Engineer: How does a binder grip a surface where positive charges sit among small threonines, alanines and exposed backbone? That is the problem at this site on the regulatory protein Spx from Rhodobacterales.

Target: MNHVYGIPNCTTVRKARKFMEAEGHEHAFTAFAKADDLPTLIRGWVERAGLETVLNARSATFQALDDVDKERAVADSAHAIALMSADPRLIKRPVLDTGAAVLTGFDEAAWRATL

Starting minibinder: SKEEKKFLKFKKKVLKFAKKIEKKSEKEIKDLLKEVKKFLNMPTFKKYDPDAQKNLLDVLNKILKEGASKSQIKNFLISFLDAMDEFFEDLRNQ

Predicted structure:
């Protein structure tokens, strides 16, 4: 079962959901802010797809962190998960969880290839 | 693009500014926010996401008219940068 996570009003998330509907891919959607145990979800995504797939290290939100926090976040996944749980803007969005795969960010070709 | 190169230089300025927001004067903040407003008013951004443009301009104009705490201004600046990053990323992928 396909599950999409993200920030509901984000343009990229809306594009991804429209793509799913137009291609006939049934999915559930959960906003990061409404997730029932976001830290456990993030940990699962990191374990399955790697921290670099989940952590939005290019975002302004990440770049605004102190240098120590930035260094620790990329070196220590537990710290990164705590930061992402506290501020979901640090999670690459959307997250597509197909059960078999975890993708982050919307790339139409990558999503089509996985779905 | 010329717009993206201009934004990337400004992004570095905004990040440094936000980190030192407590040391910035009201004039310095107002001057930076006027530059932010120019990016928000780009016709290409309005076409891309008119709702995001409206929401960000509404907050910016409220700050300019009524003021805000430096913490609120910092959070706004980060939100602005995130929106511009997403906009330019999508343009590159089109």
């Amino acid at each position: 079962m396909n599950h999409v996570y993200g920030i509901p009003n984000c343009t990229t998330v809306r594009k991804a959901r429209k793509f799913m509907e137009a291609e006939g891919h049934e999915h559930a959607f959960t906003a990061f802010a409404k997730a029932d145990d976001l830290p456990t979800l993030i940990r699962g995504w990191v374990e399955r797809a790697g921290l670099e797939t989940v952590l939005n290290a290019r975002s302004a939100t990440f770049q605004a962190l102190d240098d120590v926090d930035k260094e620790r976040a990329v070196a220590d996944s537990a710290h990164a998960i705590a930061l992402m749980s506290a501020d979901p803007r640090l999670i690459k969005r959307p997250v597509l969880d197909t059960g078999a795969a975890v993708l982050t960010g919307f790339d139409e070709a990558a999503w089509r290839a996985t779905l | 693009s010329k717009e993206e190169k201009k934004f990337l230089k400004f992004k570095k300025k905004v990040l440094k500014f936000a980190k030192k927001i407590e040391k910035k004067s009201e004039k310095e903040i107002k001057d930076l926010l006027k530059e932010v407003k120019k990016f928000l008013n780009m016709p290409t951004f309005k076409k891309y996401d008119p709702d995001a443009q409206k929401n960000l301009l509404d907050v910016l104009n409220k700050i300019l008219k009524e003021g805000a705490s430096k913490s609120q201004i910092k959070n706004f600046l980060i939100s602005f940068l995130d929106a511009m990053d997403e906009f330019f990323e999508d343009l590159r992928n089109q």

Analyst: Every structure and binding effect here is computed, not measured. The binder's fifth helix supplies most of the contacts, reaching the target's A60 to A64 stretch, R89, T12 and K15.

Engineer: On that helix, I78 rests against target A60, T61 and A64, D82 hydrogen-bonds to A60 and T61, and D85 grazes the surface. Does I78R/D82N/D85P give better affinity than the start?

Analyst: No, predicted affinity is far poorer, with no reliable pose. Lost packing and a helix-breaking proline are both plausible causes.

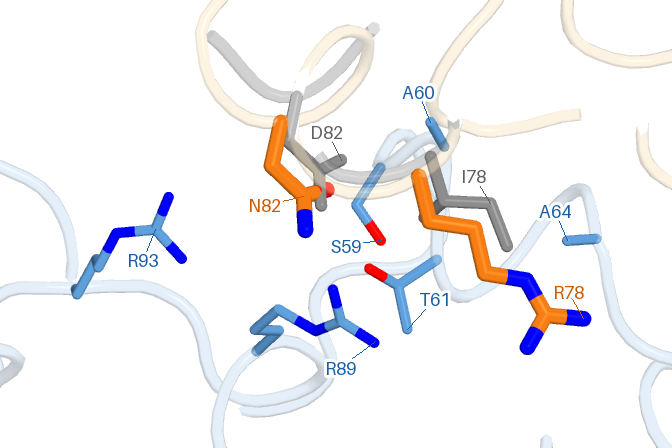
D82N and I78R overlaid on the earlier pose near target A60, T61 and A64, with old side chains gray, new ones orange and target residues blue. In every panel, a dashed line is a polar contact in that particular model; only those that persist from model to model count as bonds in the text.

Engineer: Binder E86 bonds to target T12 and R93, and D90 pairs with target K15. With D82E/D85A/E86S/D90V, does the binder hold on differently?

Analyst: Yes, its predicted hold weakens, and its placement is uncertain. Removing several acids beside a basic surface may be costly.

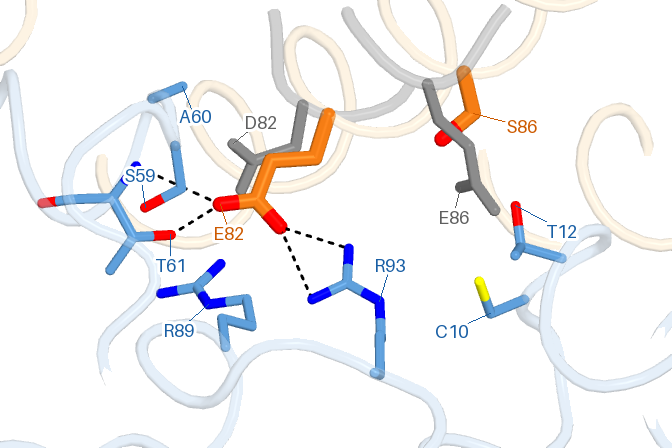
D82E and E86S near target T12, T61 and R93.

Engineer: Binder N75 hydrogen-bonds to target R89. Would N75Q/I78N/D82N/D85W bind better or worse?

Analyst: Far worse, by prediction. No dependable pose emerges, perhaps because the packing at 78 and the bonds at 82 are again disturbed together.

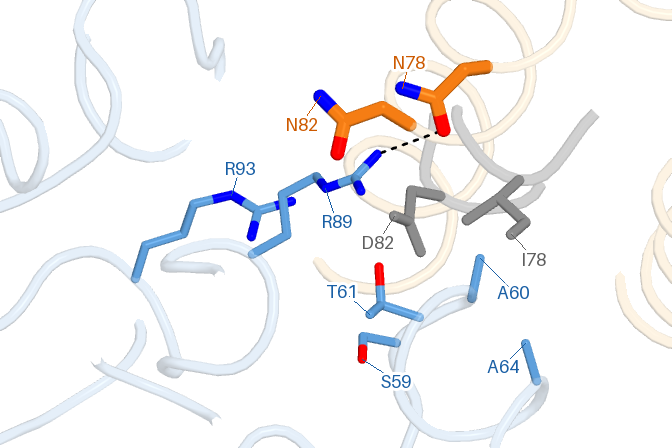
D82N and I78N near target A60, T61 and A64.

Engineer: Binder loop residue D49 bonds to target T11 and R14, while A52 and N55 in helix 4 make no lasting contact. Does D49T/A52Q/N55D push affinity up or down?

Analyst: Up, as computed, making this mutant the current lead. T49 only brushes target T11, but Q52 hydrogen-bonds to it, D55 bonds to target N9, and binder D51 takes over the R14 salt bridge. The wider polar network probably helps.

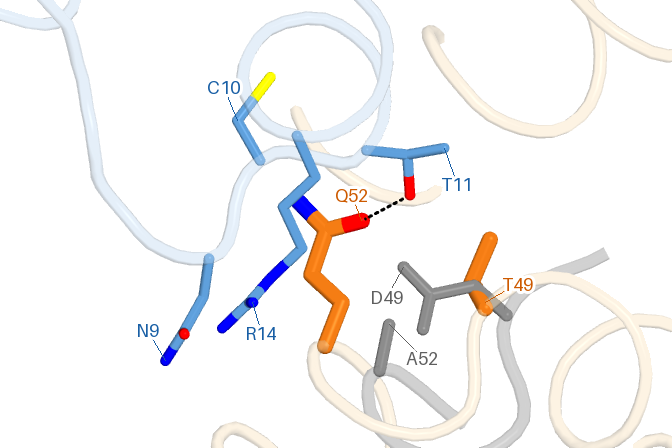
D49T and A52Q near target N9, T11 and R14.

Engineer: In helix 1, K19 touches target Q63 and A64, close to the like charge of K70. Does K19R/D55S/D82G make a better or worse binder?

Analyst: A much worse one is predicted, without a trustworthy pose. Glycine removes D82's bonding group and may loosen the helix.

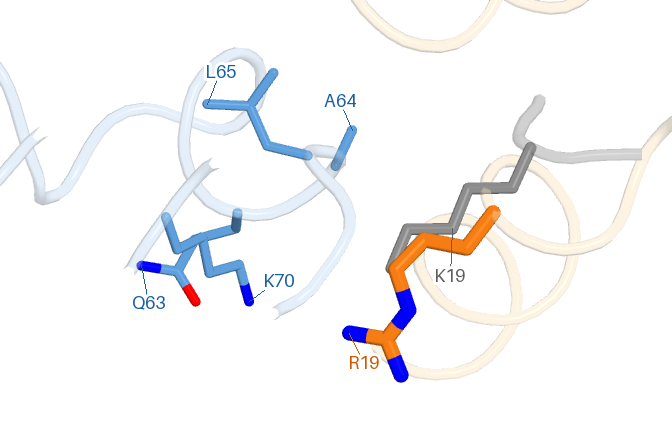
K19R near target Q63, A64 and K70.

Engineer: Binder T44 and K74 lack steady contacts, E86 bonds to target T12, and D90 now only skims the target. Assess whether T44I/K74R/E86D/D90V damages binding.

Analyst: It doesn't; predicted binding improves, and all four substitutions carry forward. R74 bonds to target A64's backbone, D86 meets target C10 and R93, and V90 packs against target T11, while I44 stays clear. Added grip at both ends of the helix's contact face may explain it.

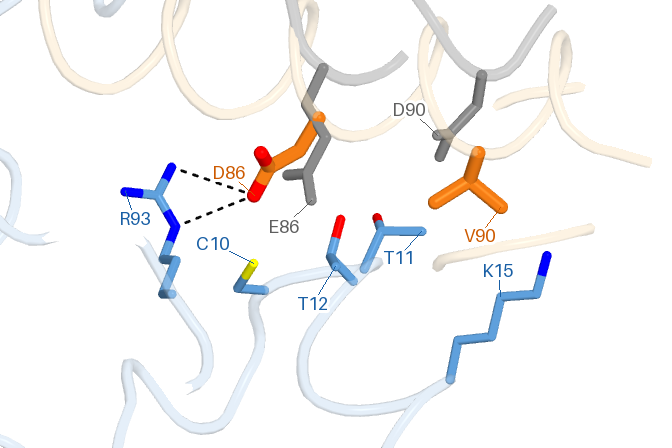
E86D and D90V near target C10, T11 and R93.

Engineer: Binder T49 leans on target T11, and D82 still bonds to A60 and T61. Does T49D/D82W/D85F improve on the current lead's affinity?

Analyst: No, modelled affinity falls sharply, with no settled pose. Tryptophan is probably a poor fit for aspartate's polar niche.

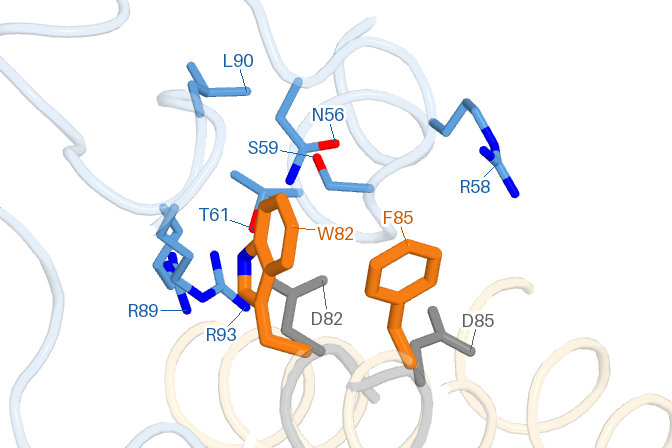
D82W and D85F overlaid on the earlier pose near target R58, S59 and T61.

Engineer: Binder Y48 makes a backbone hydrogen bond to target R14, and L81 sits against target A60. Does Y48F/L81I/D85P change the hold?

Analyst: Yes, it is expected to weaken greatly, and the pose is unresolved. D85 hardly touches the target, so proline may act by distorting helix 5.

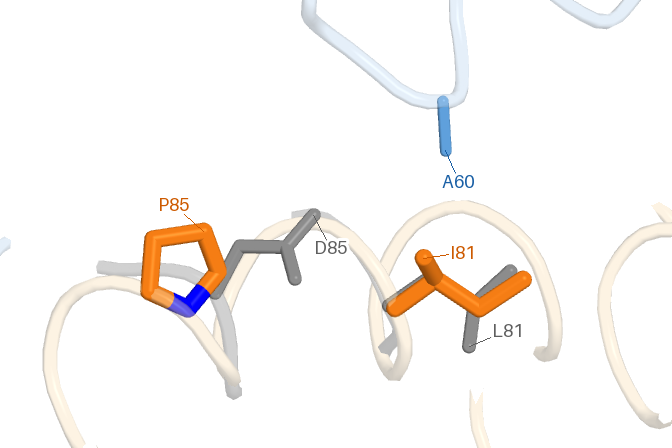
L81I and D85P near target A60.

Engineer: Binder K19 contacts target Q63 and A64, D55 contacts N9, and V90 contacts T11. Would K19H/D55G/V90A bind better or worse?

Analyst: Worse, in the prediction. A90 keeps its T11 contact and adds a backbone bond to target K15, but H19 and G55 disengage, which may account for the decline.

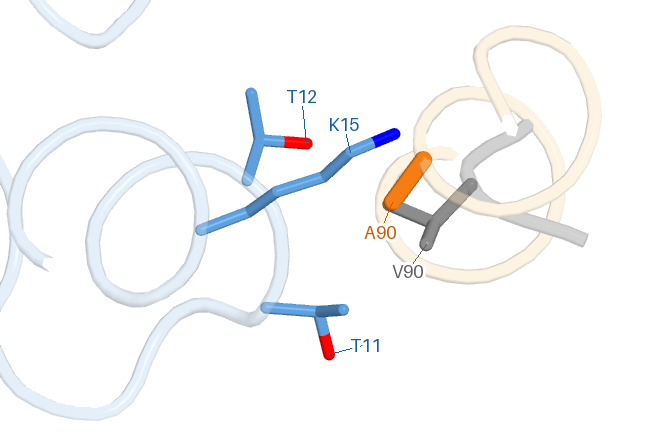
V90A near target T11, T12 and K15.

Engineer: In the current lead, D51 only grazes target N9 and R14, while Y48 and T49 touch R14 and T11. Which way does Y48E/T49D/D51E/D85S move affinity?

Analyst: Predicted affinity rises, and this becomes the current lead. D49 and E51 both form salt bridges with target R14, D49 bonds to target T11, and Q52 now bonds to target N9's backbone. E48 and S85 have no steady partners, so the paired acids are the likeliest explanation.

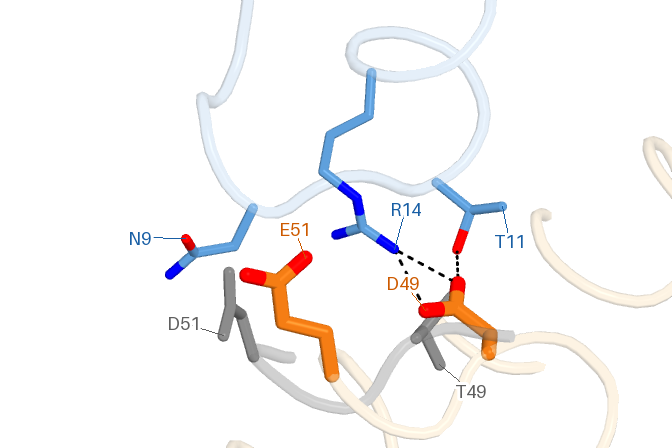
T49D and D51E near target N9, T11 and R14.

Engineer: Binder Q52 has that backbone bond, whereas K11, E35 and M84 lack regular contacts. Is K11M/E35K/Q52L/M84R a better or worse binder?

Analyst: Far worse, as modelled. L52 merely brushes target N9 and T11, and the others remain out of contact. The lost bond may matter, though the contacts hardly explain so large a drop.

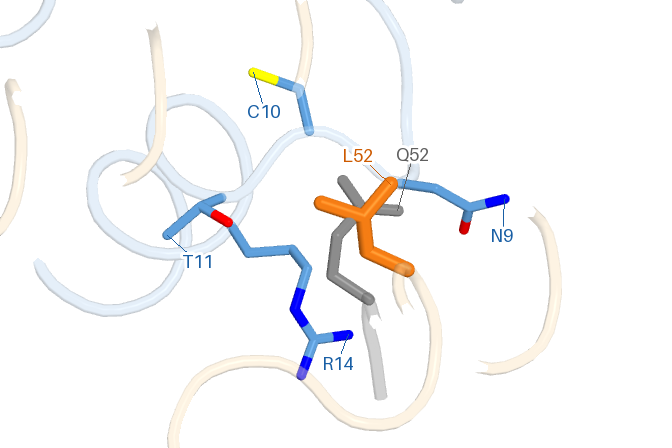
Q52L near target N9 and T11.

Engineer: Binder S79 bonds to target R89, and the terminal Q94 skims target K15. Does Q52H/S79K/D82Q/Q94Y damage binding?

Analyst: It does; predicted binding suffers badly, leaving no credible pose. Lysine may repel R89, while glutamine removes the charge at 82.

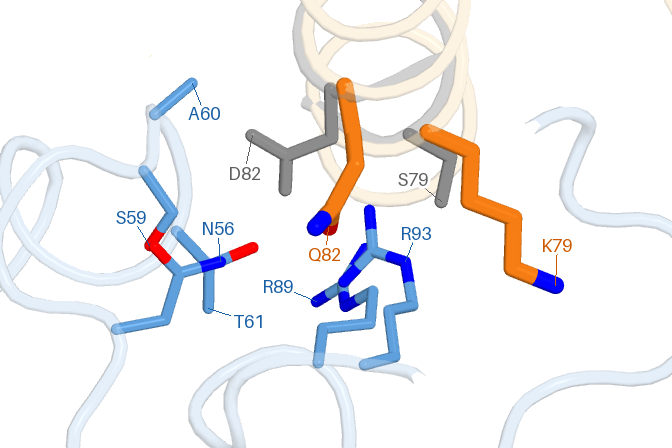
D82Q and S79K overlaid on the earlier pose near target A60, T61 and R89.

Engineer: Binder D49 holds target T11 and R14, D55 now grazes N9, and V90 covers T11, T12 and K15. Does D49G/D55K/D82L/V90M give better affinity?

Analyst: No, computed affinity is far poorer. The binder shifts, placing L82 against target P39, T40 and R43, with the other three detached. Losing two acidic anchors probably undoes the original fit.

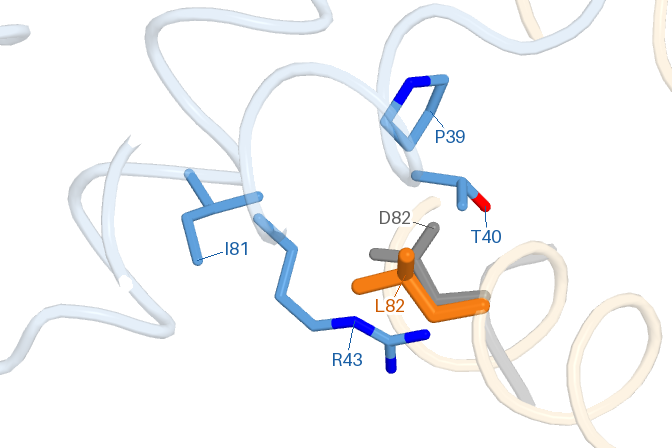
D82L near target P39, T40 and R43, with the old binder overlaid on the mutant's pose.

Engineer: Binder R74 bonds to target A64, D86 bonds to target T11 and T12, and binder E89 has no steady partner. Does R74K/D86E/E89K/V90D hold on differently?

Analyst: Yes, it loses much of its predicted hold and cannot be placed reliably. Both ends of the helix's contact face may suffer.

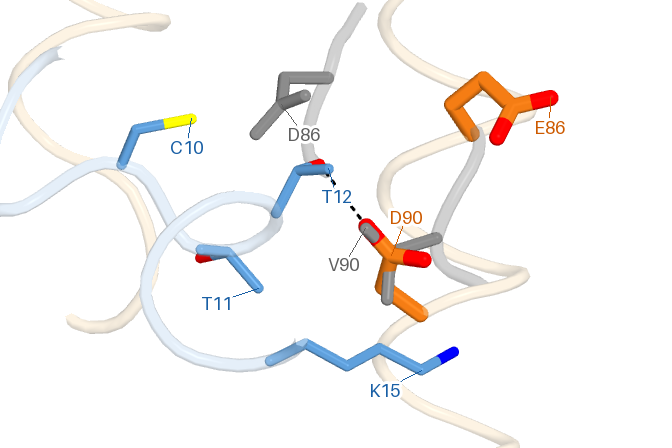
V90D and D86E near target T11, T12 and K15.

Engineer: Binder D49 engages target R14, N75 engages R89, and L81 and D82 meet A60. Would D49H/N75D/L81Q/D82M bind better or worse?

Analyst: Much worse is the prediction, in another pose. H49 is free, D75 pairs with target R72, and Q81 and M82 lie against target P39. These contacts apparently cannot replace the old ones.

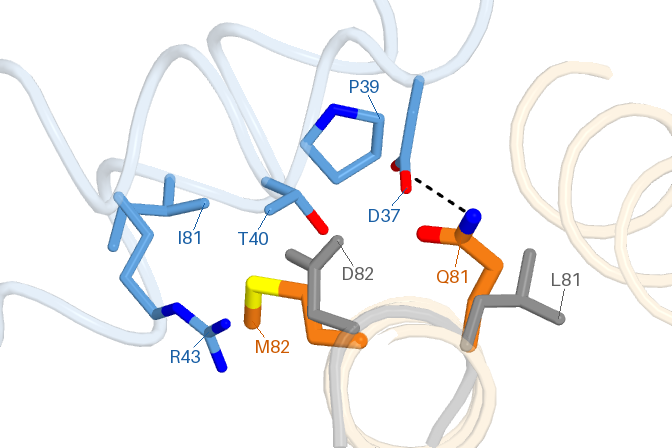
D82M and L81Q near target D37, P39 and R43, with the old binder overlaid on the mutant's pose.

Engineer: Binder Q52 and R74 bond to the target backbone at N9 and A64, while I44 lacks a contact. Does I44T/Q52A/R74K push affinity up or down?

Analyst: Down, as computed. Both bonds disappear, suggesting that at least one is useful.

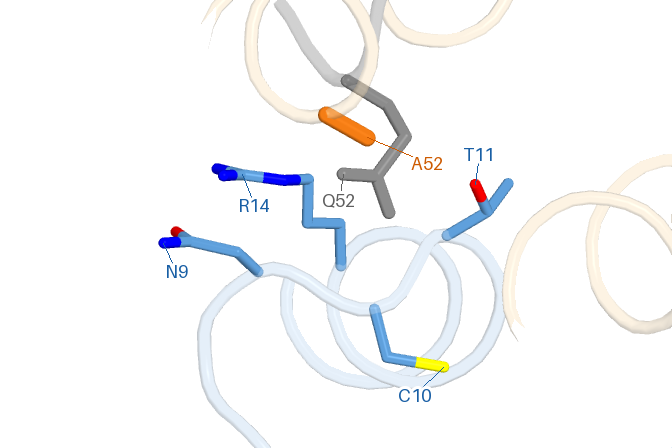
Q52A near target N9, T11 and R14.

Engineer: Q52E/R74L/V90T changes those same bonding residues, plus the valine over target T11, T12 and K15. A better or worse binder?

Analyst: Far worse, by prediction. E52 bonds to target T11 and T90 to T12, but binder L74, L15 and K19 all lack contact with target A64. Losing that edge probably outweighs the new bonds.

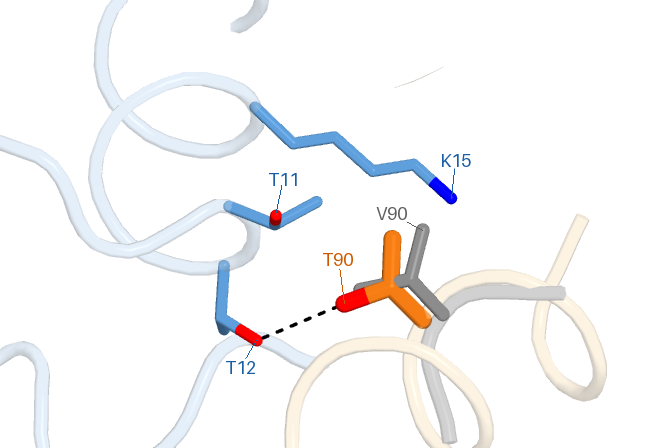
V90T near target T11, T12 and K15.

Engineer: Binder E51 pairs with target R14, and Q52, D82 and D86 all bond to target backbone. Assess whether E51D/Q52K/D82N/D86E damages binding.

Analyst: It does; modelled binding suffers severely. In a changed pose, D51 takes target T11 and T12, K52 grazes target R58, and N82 and E86 lose contact. Even conservative substitutions seem disruptive in combination.

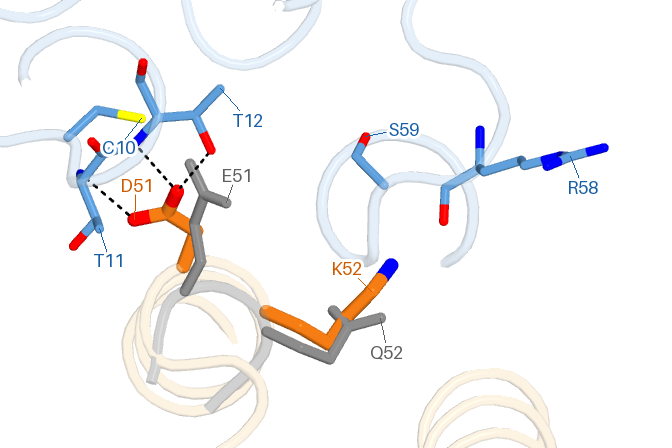
E51D and Q52K near target T11, T12 and R58, with the old binder overlaid on the mutant's pose.

Engineer: Which design comes out best?

Analyst: The lead formed by Y48E/T49D/D51E/D85S, which has a confident modelled interface and is predicted to bind far better than the start. Its net substitutions are T44I/Y48E/D51E/A52Q/N55D/K74R/D85S/E86D/D90V.

Final sequence: SKEEKKFLKFKKKVLKFAKKIEKKSEKEIKDLLKEVKKFLNMPIFKKEDPEQQKDLLDVLNKILKEGASKSQIRNFLISFLDAMSDFFEVLRNQ

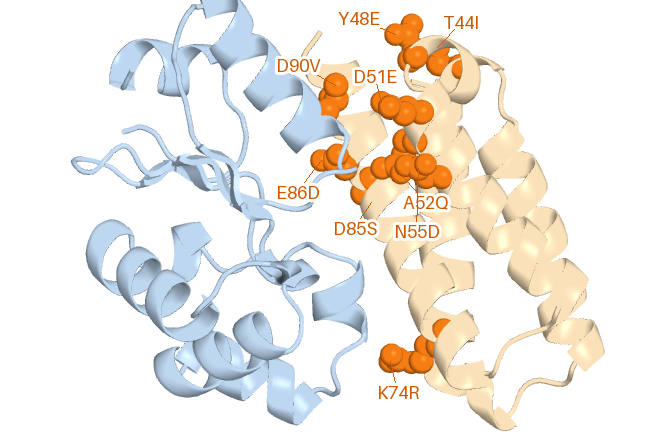
The final complex, with the target pale blue, the binder pale orange and side chains differing from the start as orange spheres.

Engineer: What does this target want from a binder?

Analyst: The substitutions come in groups, so individual roles are inferred. The predictions favor short acids that bond to backbone and threonines: D82 at target A60 and T61, and D86 at target T11 and T12. They also favor acids at binder 49 and 51 around target R14, Q52 and R74 reaching target backbone, and neutral polar N75 and S79 beside target R89. Nonpolar binder L15, I78 and L81 cover the target's alanine patch, and V90 covers its T11 and T12.

They argue against proline within helix 5, against giving up Q52 or R74, and most consistently against replacing D82: every mutant that does so is predicted to bind worse.